Nanobody variants against Complex 1 LYR protein domain-containing protein

The target is Complex 1 LYR protein domain-containing protein, from Euteleostomi.

Target sequence: MAASSRAQVLDLYRAMLRESKRFSAYNYRTYAVRRIRDAFRENKNVKDPVEIQTLVNKAKRDLGVIRRQA

Starting nanobody, numbered sequentially rather than by an antibody scheme: QVQLVESGGGLVQPGGSLRLSCAASGFTISKSSMTWVRQAPGKGPEWIATILSNGNTDTDDSTKGRFTISRDNAKNTLYLQMTSLKPEDTALYYCAKDEFDLVGLPAPDPDYRGPGTQVTVSS

Every structure and every effect on binding described here is computed, not measured.

1. The first design carries V103Y/P108V in the binder's CDR3 loop. The starting nanobody cannot be placed reliably on the target, so neither original residue has known partners. The pair is predicted to impair binding. The variant's placement is also uncertain, leaving no contacts to explain the result, and the start remains the current lead.

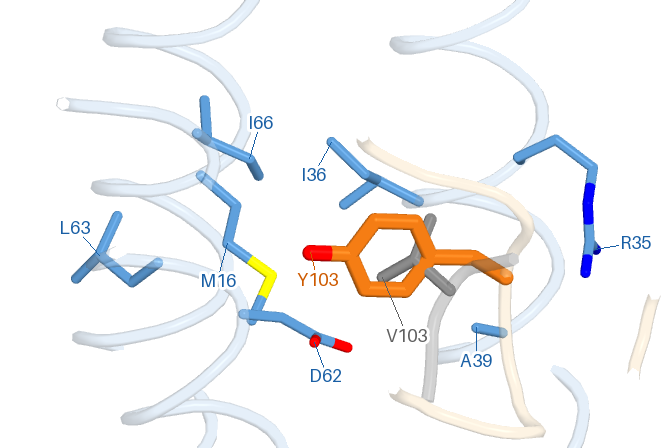
V103Y, with the old side chain in gray, the new one in orange, and target residues including R35, I36 and D62 in blue. The close-ups each come from a single predicted structure, whose polar contacts are dashed; the description keeps to bonds found in a majority of the models.

2. V103E alone puts an acid in place of the same CDR3 valine, whose contacts are undefined. Predicted binding is reduced. No dependable binding mode emerges, though the result suggests that a small hydrophobic side chain suits this position better than a charged one.

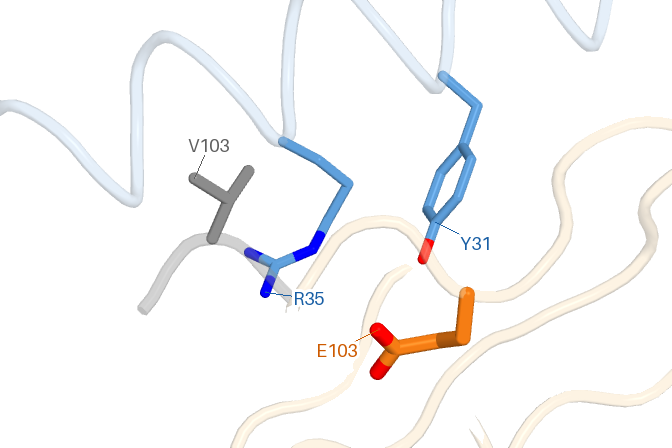
V103E near target Y31 and R35, with the old binder laid onto the new pose.

3. D58W/D109L exchanges two aspartates, in CDR2 and CDR3, for hydrophobic residues. Neither has assignable contacts in the current lead. The change is expected to hurt. The complex remains poorly defined, and the cost cannot be traced to either mutation.

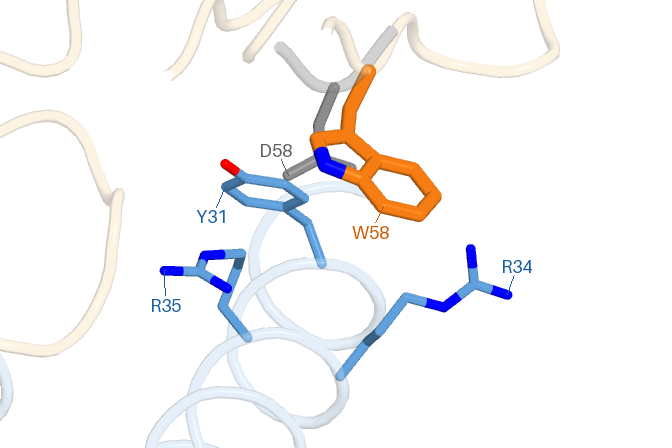
D58W with target Y31, R34 and R35.

4. L52Q replaces a CDR2 leucine, its partners likewise unknown, with a neutral amide. Predicted binding is improved, and this design becomes the current lead. The nanobody now takes a definite position, with Q52 grazing target Y31 and R35. A polar group may sit more comfortably beside their hydroxyl and guanidinium groups, although such light contact explains little.

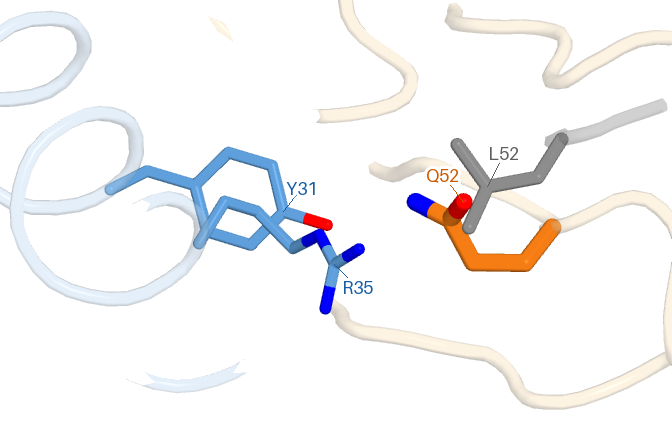
L52Q with target Y31 and R35.

5. V103Y/A107K enlarges two CDR3 residues. In the current lead, V103 rests against target R35 and I36 and makes backbone hydrogen bonds to target R35 and D62, while A107 lies against target Q69. The pair is predicted to impair binding, and the placement becomes unreliable again. Tyrosine may be too bulky for the valine's site, but it has only appeared alongside other mutations, and the lysine could be responsible here.

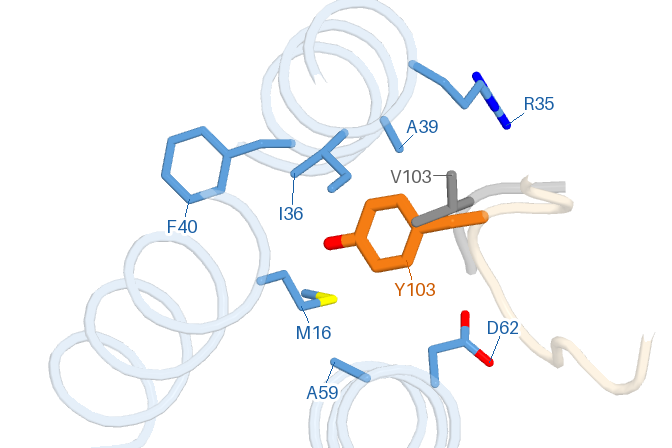
V103Y among target residues including R35, I36, A39 and D62.

6. Q52D shortens the CDR2 glutamine that brushes target Y31 and R35 and gives it a negative charge. This is expected to hurt. The variant has no trustworthy pose, so the cause is unclear, but a nearby arginine is evidently not enough to make aspartate favorable. Q52 stays.

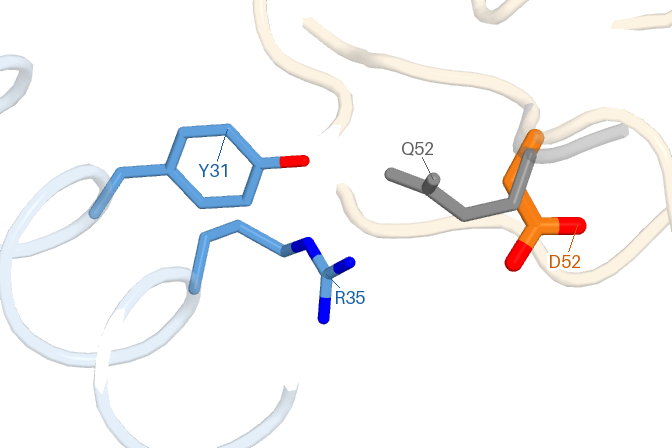
Q52D beside target Y31 and R35.

7. F100L removes an aromatic ring from CDR3, where it lies against target D62, V65 and I66. Predicted binding is greatly improved, and the mutation is carried forward. Leucine meets the same residues; elsewhere, binder P45 gains contact with target Y26 and binder T50 loses contact with target Y31. Since the partners at position 100 are unchanged, the likely gain is in fit, with an aliphatic side chain following this helix surface better than a rigid ring.

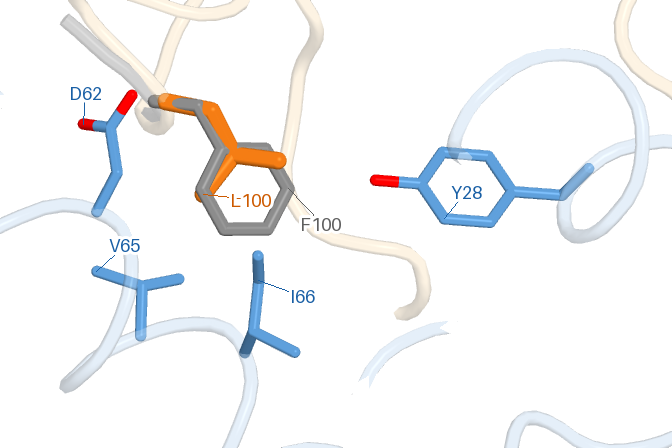
F100L with target Y28, D62, V65 and I66.

8. I29F/S32H alters two CDR1 residues that make no consistent contact with the target. The pair is expected to help, and both mutations join the current lead. Neither new residue engages the target steadily, though binder L102 now reaches target F40 and binder P45 leaves target Y26. The benefit may be indirect, through the shape of neighboring loops, and cannot be assigned to one mutation.

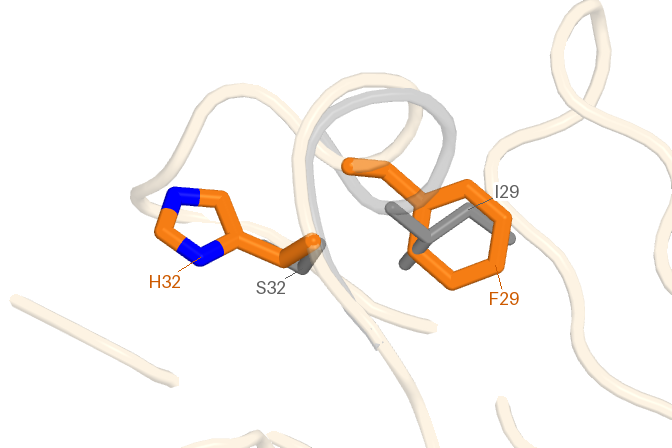
I29F/S32H, with no target residue near enough to be drawn.

9. D58E/L105Q lengthens a CDR2 acid and makes a CDR3 leucine polar. D58 leans on target Y31 and forms a salt bridge with target R34, while L105 covers target Y31, A32 and R35. Predicted binding is sharply reduced, and no reliable pose remains. Glutamine may be costly to bury in the leucine's place, or glutamate may distort the salt bridge; this design does not separate the two.

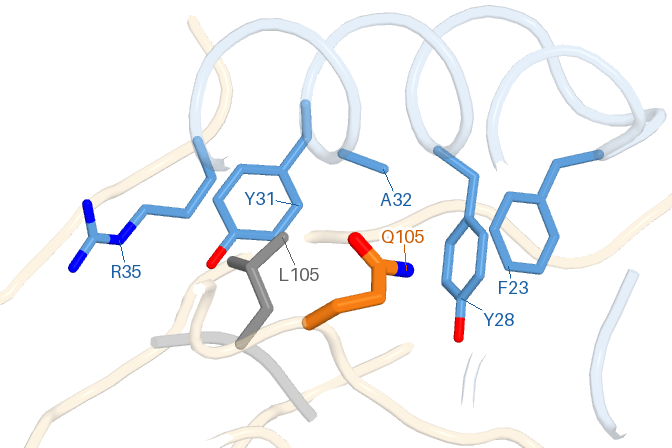
L105Q with target F23, Y28, Y31, A32 and R35.

10. T59Y/P108E changes a CDR2 threonine that only skims target Y31 and a CDR3 proline nestled against target F23, Y28 and Q69. The pair is expected to hurt badly. Y59 finds no steady partner, and E108 keeps only Q69, adding a backbone hydrogen bond to it as binder D109 loses its own. New contacts from binder E99 to target V65 and binder P106 to target Y28 do not compensate. Loss of the proline's packing against aromatic rings is a plausible cause, though T59Y may contribute.

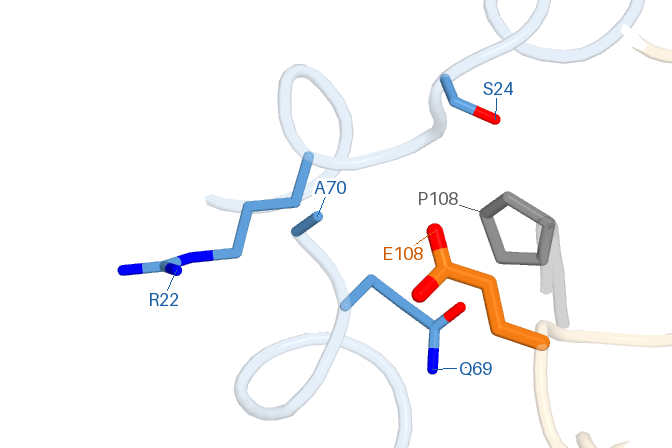
P108E with target R22, S24, Q69 and A70, the old binder being laid onto the new pose.

11. L102Q puts an amide in place of a CDR3 leucine that touches target A39, F40, K58 and A59 and makes a backbone hydrogen bond to target D62. The mutation is predicted to impair binding. Glutamine keeps that bond, adds one to target Y13 and lies against target L55 and K58, but gives up A39, F40 and A59. The new hydrogen bond apparently does not repay the lost nonpolar packing.

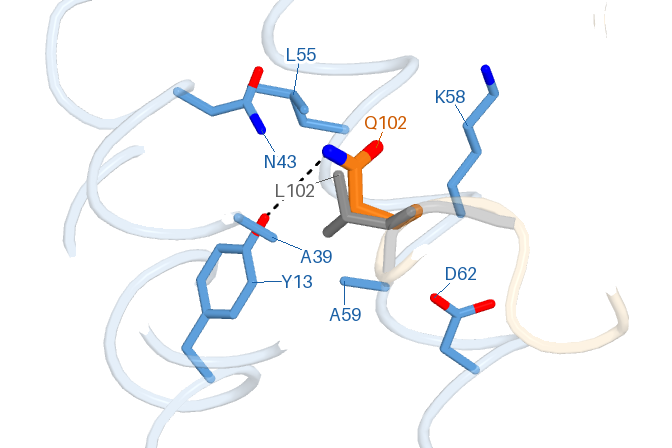
L102Q among target residues including Y13, A39, L55 and K58.

12. E99R reverses the charge of a CDR3 residue in glancing contact with target D62 and V65. Predicted binding is greatly reduced. The arginine settles against V65 but brings its positive charge close to target R68. Binder P106 gains packing with target Y28, while binder L102 loses target A39, P108 loses target Y28, and D109 loses its backbone bond to target Q69. Repulsion probably unsettles the loop well beyond the mutated site.

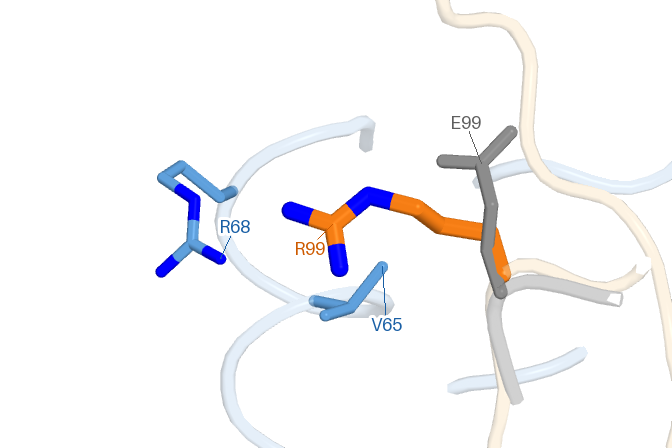
E99R with target V65 and R68.

13. L102H/D109F introduces two rings into CDR3. L102 occupies the patch formed by target A39, F40, K58 and A59, and D109 makes a backbone hydrogen bond to target Q69. The combination is predicted to impair binding severely, and the nanobody can no longer be placed with confidence. A polar histidine may suit the leucine's site poorly, as glutamine seems to, but D109F could share the blame.

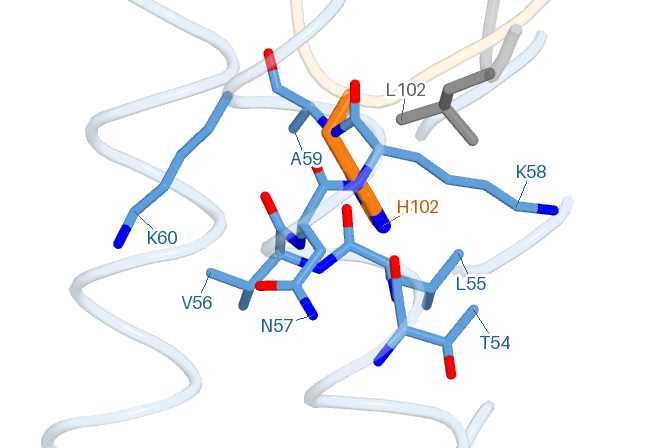
L102H, laid onto the earlier design's pose, with target residues T54 through K60.

14. E99D/L100M shortens the CDR3 acid that skims target D62 and V65 and replaces the adjacent leucine, which rests on target D62, V65 and I66. Predicted binding is improved, making this the current lead. Both positions keep their partners, while binder D101 moves its salt bridge from target R61 to K58. Flexible methionine may fit the helix more closely, or the shorter acid may adjust the loop while preserving its charge; neither is tested alone.

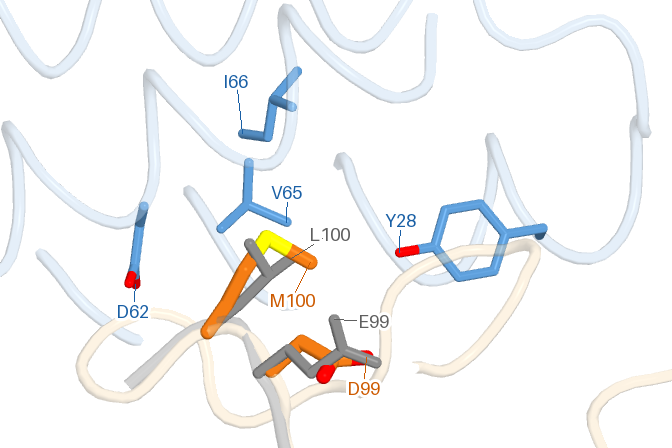
E99D/L100M with target Y28, D62, V65 and I66.

15. D101G/P108L changes two CDR3 residues. D101 lies along target K58, forms a salt bridge with it and makes a backbone hydrogen bond to target D62; P108 sits against target F23, Y28 and Q69. The pair is expected to hurt considerably. Glycine scarcely reaches K58 and D62, and leucine retains only Q69, adding a backbone bond to it. Other contacts shift: binder D99 pairs with target R61, for example, while framework I48 loses its backbone bond to target Y31. Besides removing contacts, adding glycine and removing proline may both loosen the loop.

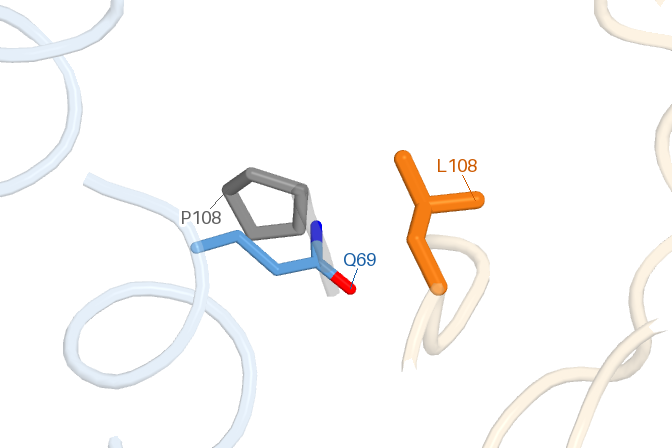
P108L beside target Q69, with the old binder laid onto the new pose.

16. P106L/D111N replaces a CDR3 proline whose backbone forms a hydrogen bond with target Y28, and neutralizes an aspartate of the same loop at the fringe of target R68. Predicted binding is strongly reduced, with no dependable pose to inspect. The proline may hold the backbone in position, and the acid may offer some attraction to R68, but either explanation is tentative.

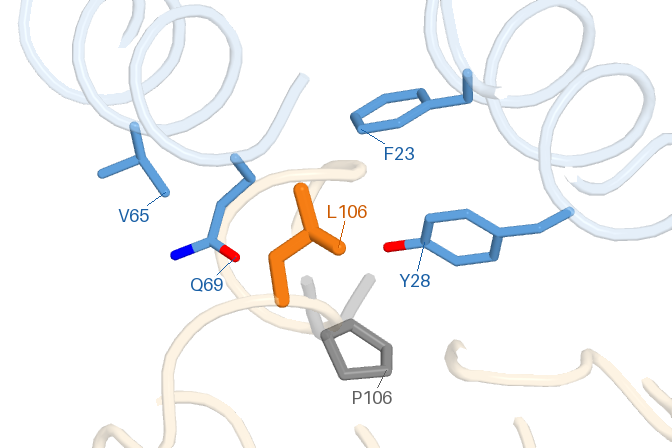
P106L with target F23, Y28, V65 and Q69.

The best design overall is design 14, which differs from the start by I29F/S32H/L52Q/E99D/F100M. Its predicted binding is greatly improved over the start, and its interface is modelled with confidence.

Final sequence: QVQLVESGGGLVQPGGSLRLSCAASGFTFSKHSMTWVRQAPGKGPEWIATIQSNGNTDTDDSTKGRFTISRDNAKNTLYLQMTSLKPEDTALYYCAKDDMDLVGLPAPDPDYRGPGTQVTVSS

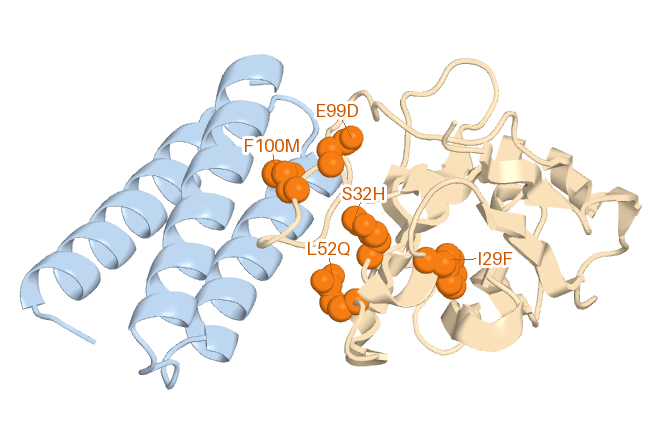
The whole final complex, with the target in pale blue, the binder in pale orange, and side chains that differ from the start as orange spheres.

The predictions favor a binder whose CDR3 lays medium-sized, nonaromatic hydrophobic side chains against the target's helices. Position 100 prefers leucine or methionine to phenylalanine against target D62, V65 and I66. Binder L102 covers target A39, L55, K58 and A59, V103 meets target R35 and I36, and L105 lies on target Y31, A32 and R35. Backbone hydrogen bonds tie binder residues 101 to 103 to target D62, P106 to target Y28, and D109 to target Q69, while P108 fits against target F23 and Y28.

Around this core, the favored binder pairs D58 with target R34 and D101 with target K58, keeps an acid at 99, and carries neutral glutamine at 52. Its framework residues W47, I48 and D60 hold the region around target N27 and Y31, and F29 and H32 together appear to help indirectly. The predictions argue against arginine at 99, aspartate at 52, glutamine at 102 and glutamate at 103. With less certainty, because the mutations come in pairs, they also discourage tyrosine at 103, a polar residue at 105, and replacing the acids at 58, 101 and 109 or the prolines at 106 and 108.